User: The target is a DUF952 domain-containing protein from Gammaproteobacteria: MKKLYHIVNKSELETILQTQEYTPASLGSEGFVHLAYYEQLQTIISQFFVAATGVCLLEIDPNKLNFEVKNEAPAGIENDGNLYPHLYGPLQTRAVSRVYELTIDSQGNFQEDELEVKLF

The starting design is a 65-residue minibinder: MDEEKFERGMEVIRALRRDDPDAYNDILIDYAQGAEIPELGFESQAEAKEFLREARRTIAEEDAQ

Folding the sequences together gives this model.
Amino acid sequence: MKKLYHIVNKSELETILQTQEYTPASLGSEGFVHLAYYEQLQTIISQFFVAATGVCLLEIDPNKLNFEVKNEAPAGIENDGNLYPHLYGPLQTRAVSRVYELTIDSQGNFQEDELEVKLF
Amino acid sequence: MDEEKFERGMEVIRALRRDDPDAYNDILIDYAQGAEIPELGFESQAEAKEFLREARRTIAEEDAQ
């Protein structure tokens, strides 16, 4: 199965990884956690993260999730005709396989740097 | 959105981006994830999100120069 990705602020990373279960605000307000496939990251980054700092990715193994992932029309970004993965429950942090920090330039190009973090 | 409201929103965003980049990043991440955001001086979530959609284009153009 393809890996999934979740964007987080670097300043929240330690808090997220210290718990077994992560519940971002969207789960309460919309009923699901926003995820993306790797090839969708460029679209997301180009829309709002140009030259941003402190942006991190959680790489997620879908085989370790406890709730359904549905590919649905995007929320929050402009509908580009593609479907984006929505996780209908809390994100189990044991499903996080890698964490990256992004370096994003003024044109929206990005490079991942893997962070050494303690994973479950 | 009228030009005056848009420019006031841009002043708020440029100040956040300059003075509190963690708060700016949180807003962008929340918006990209479809979550609620601060209203940024607008009257509703819908208006603030419409503003951010257009503000992205302006910021990207400025950063590309």
């Amino acid at each position: 199965m393809k890996k999934l990705y979740h964007i987080v602020n670097k300043s929240e990373l330690e808090t997220i990884l210290q718990t077994q279960e992560y519940t971002p605000a969207s789960l309460g307000s919309e009923g699901f956690v926003h995820l993306a496939y790797y090839e969708q990251l460029q679209t997301i980054i180009s829309q709002f993260f140009v030259a941003a700092t402190g942006v991190c990715l959680l790489e997620i193994d879908p085989n370790k999730l406890n709730f359904e992932v549905k590919n649905e029309a995007p929320a929050g970004i402009e509908n580009d005709g593609n479907l984006y993965p929505h996780l209908y429950g809390p994100l189990q942090t044991r499903a996080v396989s890698r964490v990256y920090e992004l370096t994003i330039d003024s044109q929206g190009n990005f490079q991942e740097d893997e962070l050494e973090v303690k994973l479950f | 959105m009228d030009e005056e409201k848009f420019e006031r929103g841009m002043e708020v965003i440029r100040a956040l981006r300059r003075d509190d980049p963690d708060a700016y990043n949180d807003i962008l991440i929340d918006y990209a994830q479809g979550a609620e955001i601060p209203e940024l001086g607008f009257e509703s979530q819908a208006e603030a999100k419409e503003f951010l959609r257009e503000a992205r284009r302006t910021i990207a153009e400025e950063d590309a120069q």

Where does it sit?

Reply: Its second helix lies across target residues Ile7 to Asn9, His34, Phe48 and Phe49, while its third reaches target Gln47 and Val50. None of these binders has been made or tested; all structures and binding effects are computed.

User: Binder Tyr31 rests against target Phe48. Will Tyr31 to Asn let the binder engage the target more strongly?

Reply: No, about as strongly, by prediction. Asn31 has no steady partner, but the binder shifts and finds hydrogen bonds to target Ser26 and Ser29, which may compensate. The starting design remains the parent, the best so far, on which the next trial builds.

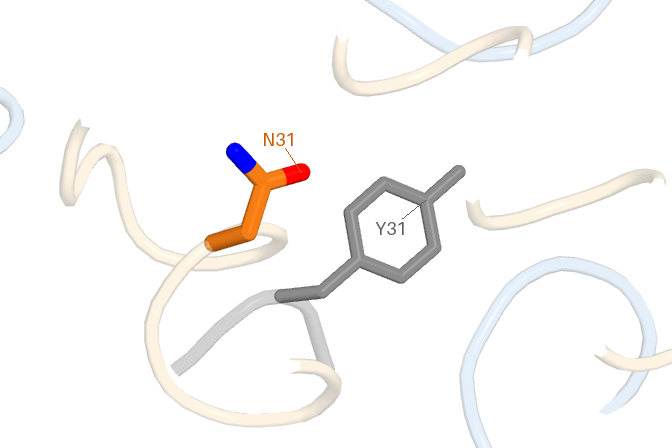
Tyr31 to Asn, old side chain gray and new orange, with no target residue (blue in other close-ups) near enough to draw. Only one of the repeated predictions is pictured each time, with dashes for its possible hydrogen bonds; the discussion ignores those that don't recur across predictions.

User: Should I prioritize Leu28 to Ile, Gln33 to His and Ala60 to Met? Leu28 touches target Phe49, Gln33 hydrogen-bonds to target His6, Ile7 and His34, and Ala60 meets target Val50.

Reply: No particular reason; predicted binding is unchanged, and the parent stays. Ile28 adds target Phe48 and Met60 adds target Ser46 and Gln47, while His33 loses the bond to target His6. Gains and losses may cancel.

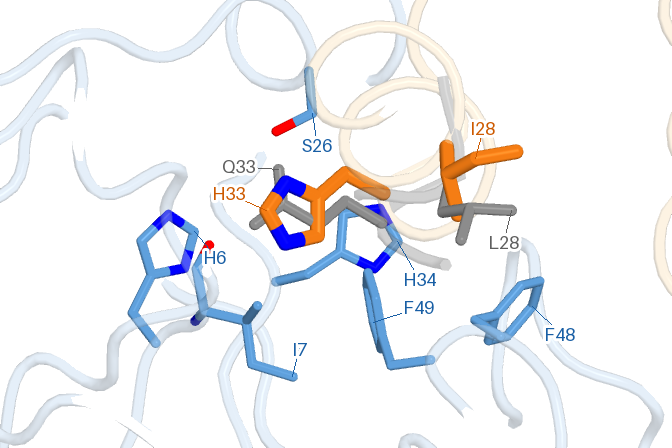
Gln33 to His and Leu28 to Ile, with target His6, Ile7, His34, Phe48 and Phe49.

User: Can I order Asn25 to Ile and Gln33 to Trp without worrying about losing binding? Asn25 hydrogen-bonds to the backbone of target Thr53, and Gln33 has those three bonds.

Reply: Yes, binding is predicted to improve, and this becomes the parent. Ile25 lies against target Asn9 and Val55, and Trp33 against target Ile7, His34, Leu35 and Ile44. Burying more nonpolar surface may outweigh the lost hydrogen bonds, though neither change can be credited alone.

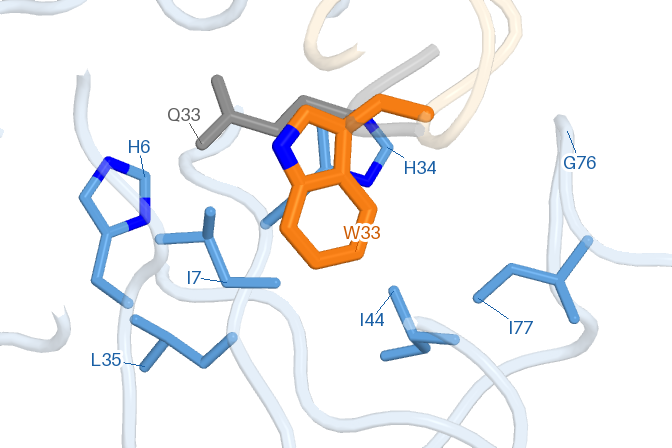
Gln33 to Trp, with target Ile7, His34, Leu35 and Ile44.

User: Ile29 nestles among target Ile7, Val8, Asn9 and Phe49, Ala35 grazes target Glu30, and Ala60 meets target Val50. Will Ile29 to Glu, Ala35 to Arg and Ala60 to Gly strengthen engagement?

Reply: No, predicted binding is far weaker, so the parent stands. The variant cannot be placed reliably. Burying a charge in a largely nonpolar patch is a plausible cause, and glycine may also loosen the third helix.

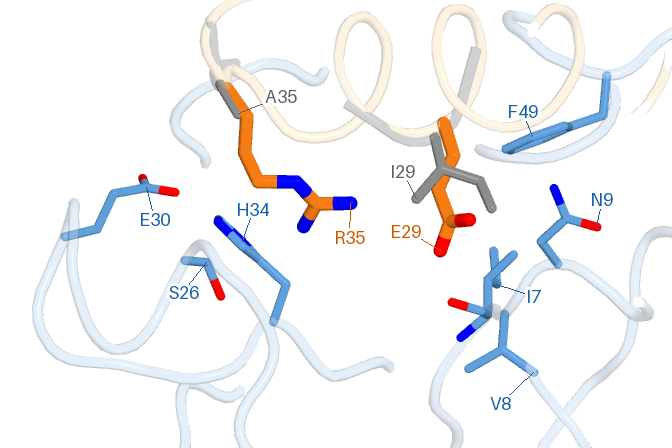
Ile29 to Glu and Ala35 to Arg, overlaid on the parent's pose, with target Ile7, Val8, Glu30 and Phe49.

User: Should I prioritize Ile25 to Ser, Arg56 to Met and Ala64 to Thr? Ile25 touches target Asn9 and Val55, Arg56 bonds to target Gln47's backbone, and Ala64 brushes target Ser106.

Reply: No particular reason; modelled binding is similar, so the parent stays. In a shifted pose, Ser25 hydrogen-bonds to target Thr53, Met56 lies along target Gln47 to Val50, and Thr64 bonds to target Gln107. Losses elsewhere, including binder Asp22's bond to target Asn9, may offset these.

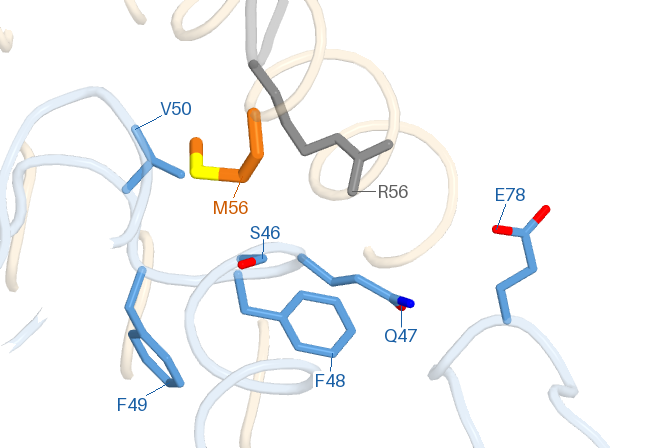
Arg56 to Met, with target Gln47, Phe48, Phe49 and Val50.

User: Asp22 and Asp26 both hydrogen-bond to target Asn9, with Asp26 near target Glu12, and Leu28 touches target Phe49. Can I safely order Asp22 to Asn, Asp26 to Met and Leu28 to Val?

Reply: No, predicted binding drops sharply, and the changes are discarded. No dependable pose emerges. Met26 removes a like-charge pairing but cannot replace aspartate's hydrogen bond, and valine is shorter and less suited to helices than leucine; either could matter.

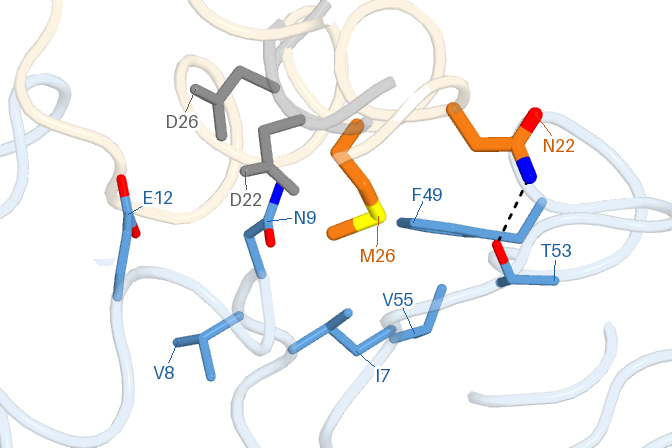
Asp26 to Met and Asp22 to Asn, with target Asn9 and Glu12.

User: Ala64 only brushes target Ser106. Will Ala64 to Gln make the binder hold more tightly?

Reply: No, it is expected to hold about as tightly, and the parent stays. Gln64 makes fuller contact with that serine, but a contact at the binder's tip probably adds little.

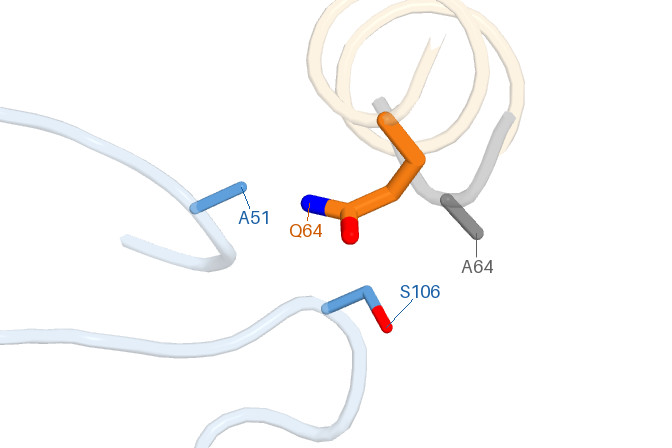
Ala64 to Gln, with target Ala51 and Ser106.

User: Ala32 sits against target Phe48 and Phe49, and Gly34 skims target Ala75 and Gly76. Should I prioritize Ala32 to Ile with Gly34 to Phe?

Reply: No, deprioritize the pair and keep the parent; predicted binding falls. The pose is too uncertain to give contacts, but one or both positions may lack room for a large side chain.

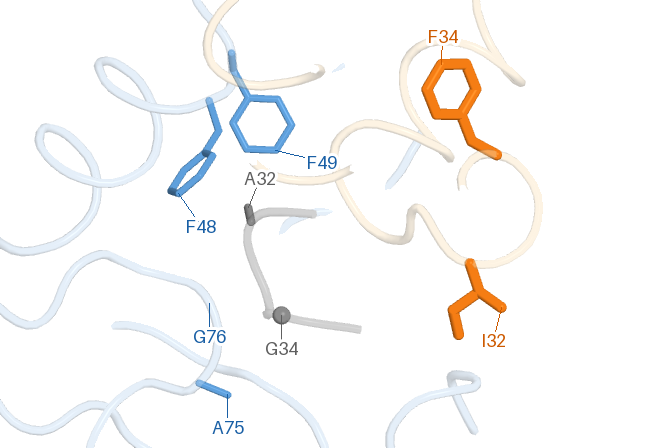
Ala32 to Ile and Gly34 to Phe, overlaid on the parent's pose, with target Phe48, Phe49, Ala75 and Gly76.

User: Can I order Asp26 to Pro, Tyr31 to His and Ala32 to Lys without losing binding? Asp26 bonds to target Asn9, Tyr31 touches target Phe48, and Ala32 meets both target phenylalanines.

Reply: No, a large drop is predicted, so the parent stands. There is no trustworthy pose. Proline may disrupt the main binding helix, and lysine would bring bulk and charge to a snug aromatic contact.

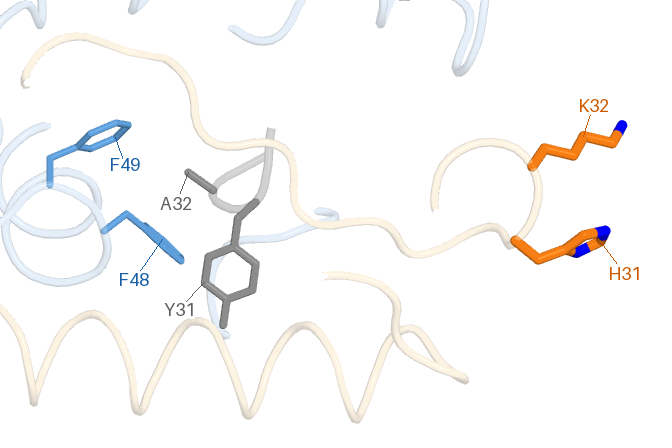
Ala32 to Lys and Tyr31 to His, overlaid on the parent's pose, with target Phe48 and Phe49.

User: Glu39, in a binder loop, has no steady target contact. Will Glu39 to Thr let the binder engage more strongly?

Reply: Yes, more strongly in the prediction, making this the new parent. Thr39 has no steady partner either, so the contacts do not explain the gain.

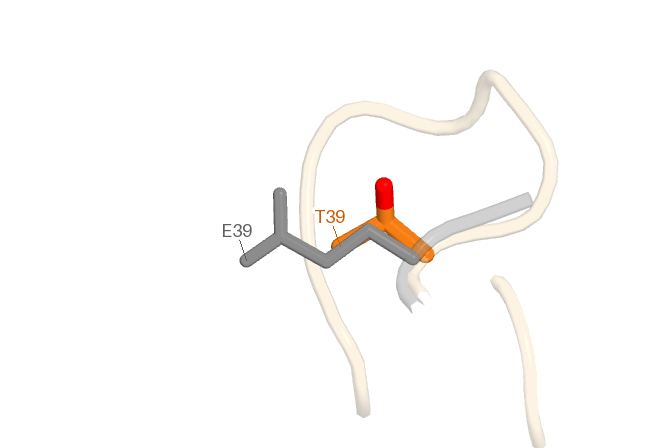
Glu39 to Thr, with no target residue close enough to draw.

User: Should I prioritize Trp33 to Gln, Ala35 to Gly and Ile37 to Pro? Trp33 touches target Ile7, His34 and Ile44; in the loop, Ala35 grazes target Glu30 and Ile37 has no lasting contact.

Reply: Yes, prioritize them; predicted binding rises greatly, and this becomes the parent. Gln33 regains hydrogen bonds to target Ile7 and His34, Gly35 skims target Ala25, Ser26 and Ser29, and Pro37 has no steady partner. Binder Lys49 now touches target Phe48 and bonds to target Gly76, while Arg56 bonds to target Ser46. A reshaped loop might seat both helices better, but the three effects cannot be separated.

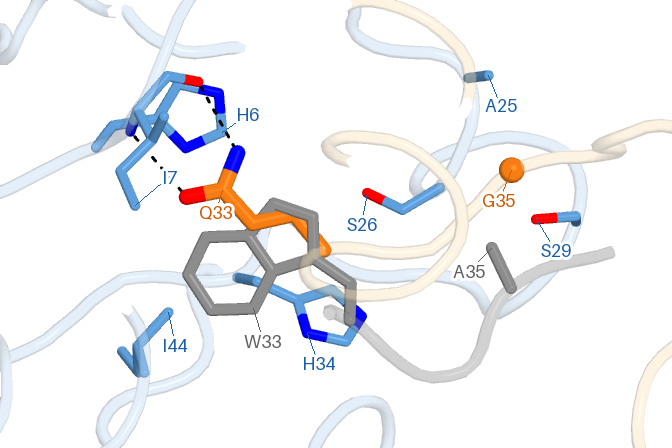
Trp33 to Gln and Ala35 to Gly, with target Ile7, Ser26, Ser29 and His34.

User: Ala60 now rests on target Ser106. Can I order Ala60 to Leu without worry?

Reply: No, binding is expected to drop, so alanine stays. Leu60 reaches target Gln47, Phe48 and Val50, but the newly gained contacts of binder Lys49 and Arg56 disappear. Since an earlier parent tolerates methionine here alongside other changes, the cost probably comes from disturbing those contacts rather than from size alone.

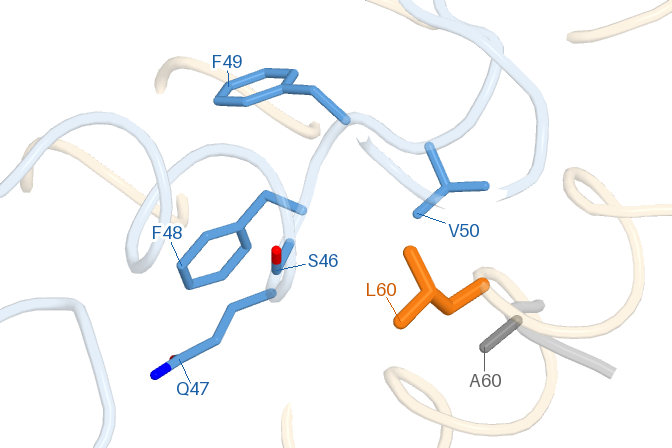
Ala60 to Leu, with target Ser46, Gln47, Phe48 and Val50.

User: Ile25 touches target Asn9, Thr53 and Val55. Will Ile25 to Leu strengthen engagement?

Reply: No, computed binding is about the same, and isoleucine stays. Leu25 keeps target Asn9 and Val55 and trades Thr53 for Phe49 and Gly54. The two similar side chains seem to cover this patch equally well.

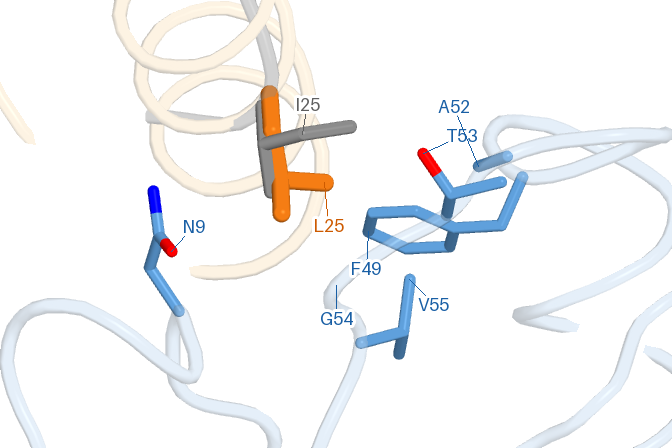
Ile25 to Leu, with target Asn9, Phe49, Thr53, Gly54 and Val55.

User: Should I prioritize Tyr31 to Phe with Arg56 to Tyr? Tyr31 touches target Phe48, while Arg56 bonds to target Ser46's backbone and lies against target Gln47 and Val50.

Reply: No, keep the parent; predicted binding falls steeply. Phe31 still meets target Phe48. Tyr56 touches target Gln47 and Phe48 without the hydrogen bond, and binder Lys49 again loses its contacts. Methionine at 56 is tolerated in a trial that precedes those contacts, so their disruption may be the cause, though neither change is isolated.

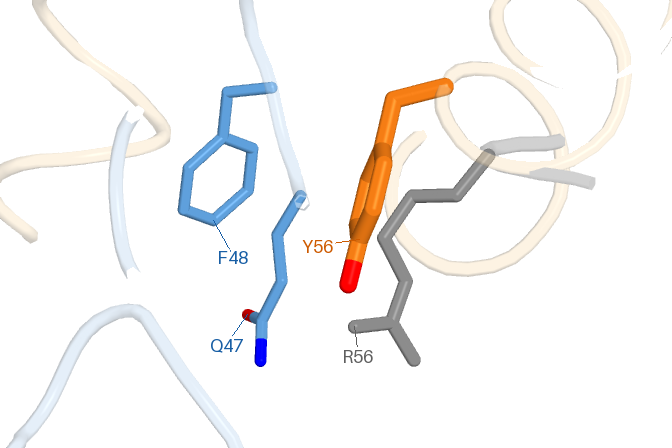
Arg56 to Tyr, with target Gln47 and Phe48.

User: Gln33 bonds to target Ile7 and His34, Gly35 skims target Ala25, Ser26 and Ser29, and third-helix Gln45 has no steady partner. Can I safely order Gln33 to Phe, Gly35 to Glu and Gln45 to Glu?

Reply: No, modelled binding is much weaker, and the parent stands. Phe33 contacts target Ile7, His34 and Ile44 but loses the bond to Ile7. Glu35 touches target Ser26 and approaches target Glu30, while Glu45 remains unengaged. Charge repulsion and the lost bond are plausible causes.

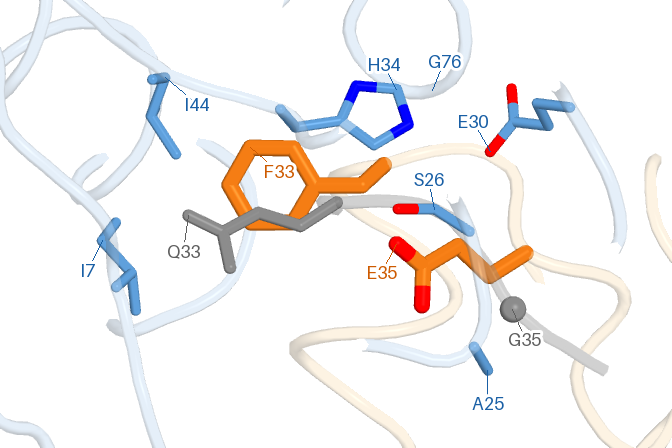
Gln33 to Phe and Gly35 to Glu, with target Ile7, Ser26, Glu30 and His34.

User: Will Arg17 to Tyr, Gly34 to Leu and Glu36 to His give stronger engagement? First-helix Arg17 grazes target Ala51, Gly34 brushes target Ser26, Glu30 and His34, and Glu36 skims target Ser29.

Reply: No, predicted engagement is far weaker, so these are left behind. Leu34 presses on target Ala25 and Ser26, Tyr17 and His36 find no steady partners, and binder Arg56 loses target Ser46 and Gln47. The loop may need glycine's backbone freedom at 34, though that is never tested alone.

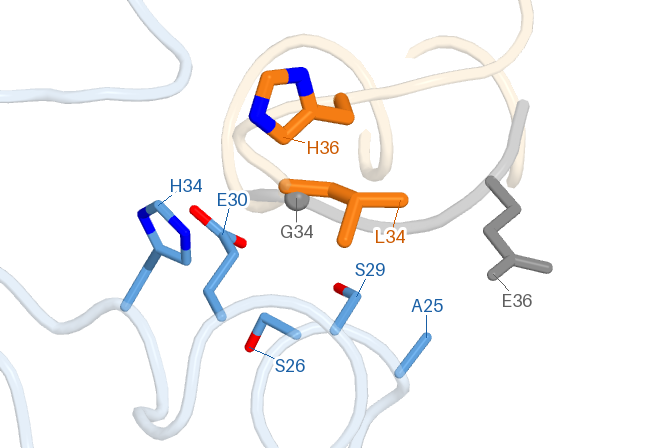
Gly34 to Leu and Glu36 to His, with target Ala25, Ser26, Ser29 and Glu30.

User: Which design comes out best overall?

Reply: The one carrying Asn25 to Ile, Ala35 to Gly, Ile37 to Pro and Glu39 to Thr. Its interface is confidently modelled, and its predicted binding is far better than the start's: MDEEKFERGMEVIRALRRDDPDAYIDILIDYAQGGEPPTLGFESQAEAKEFLREARRTIAEEDAQ

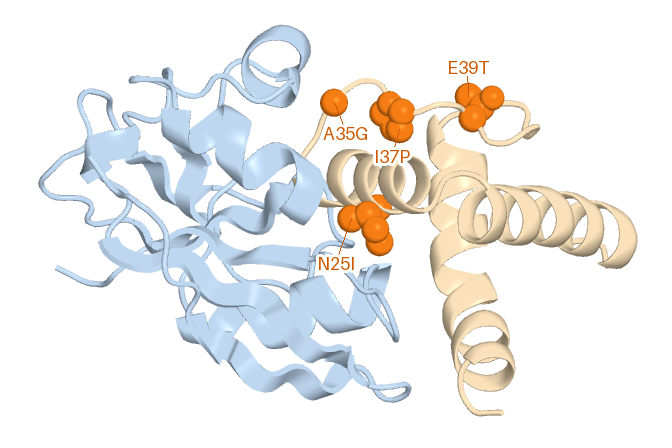
The final complex, target pale blue and binder pale orange, with side chains that differ from the start as orange spheres.

User: What does this target want from a binder?

Reply: The predictions favor a nonpolar helix face, with binder Leu28, Ile29 and a small Ala32 covering target Ile7, Val8, Phe48 and Phe49. Hydrogen bonds flank it, from binder Asp22 and Asp26 to target Asn9 and from Gln33 to target Ile7 and His34. Binder position 25 takes isoleucine or leucine, and 31 appears tolerant in the starting design.

On the third helix, they favor long, hydrogen-bonding Lys49 and Arg56 reaching the target's backbone, with a small residue at 60. In the binder's loop, they favor Gly34, Gly35, Pro37 and Thr39, despite little direct contact.

They disfavor leucine at 60 and, judging only from combined changes, charge at 29 or 32, proline within the second helix, bulk at 32 or 34, tyrosine at 56, and an acidic side chain beside target Glu30.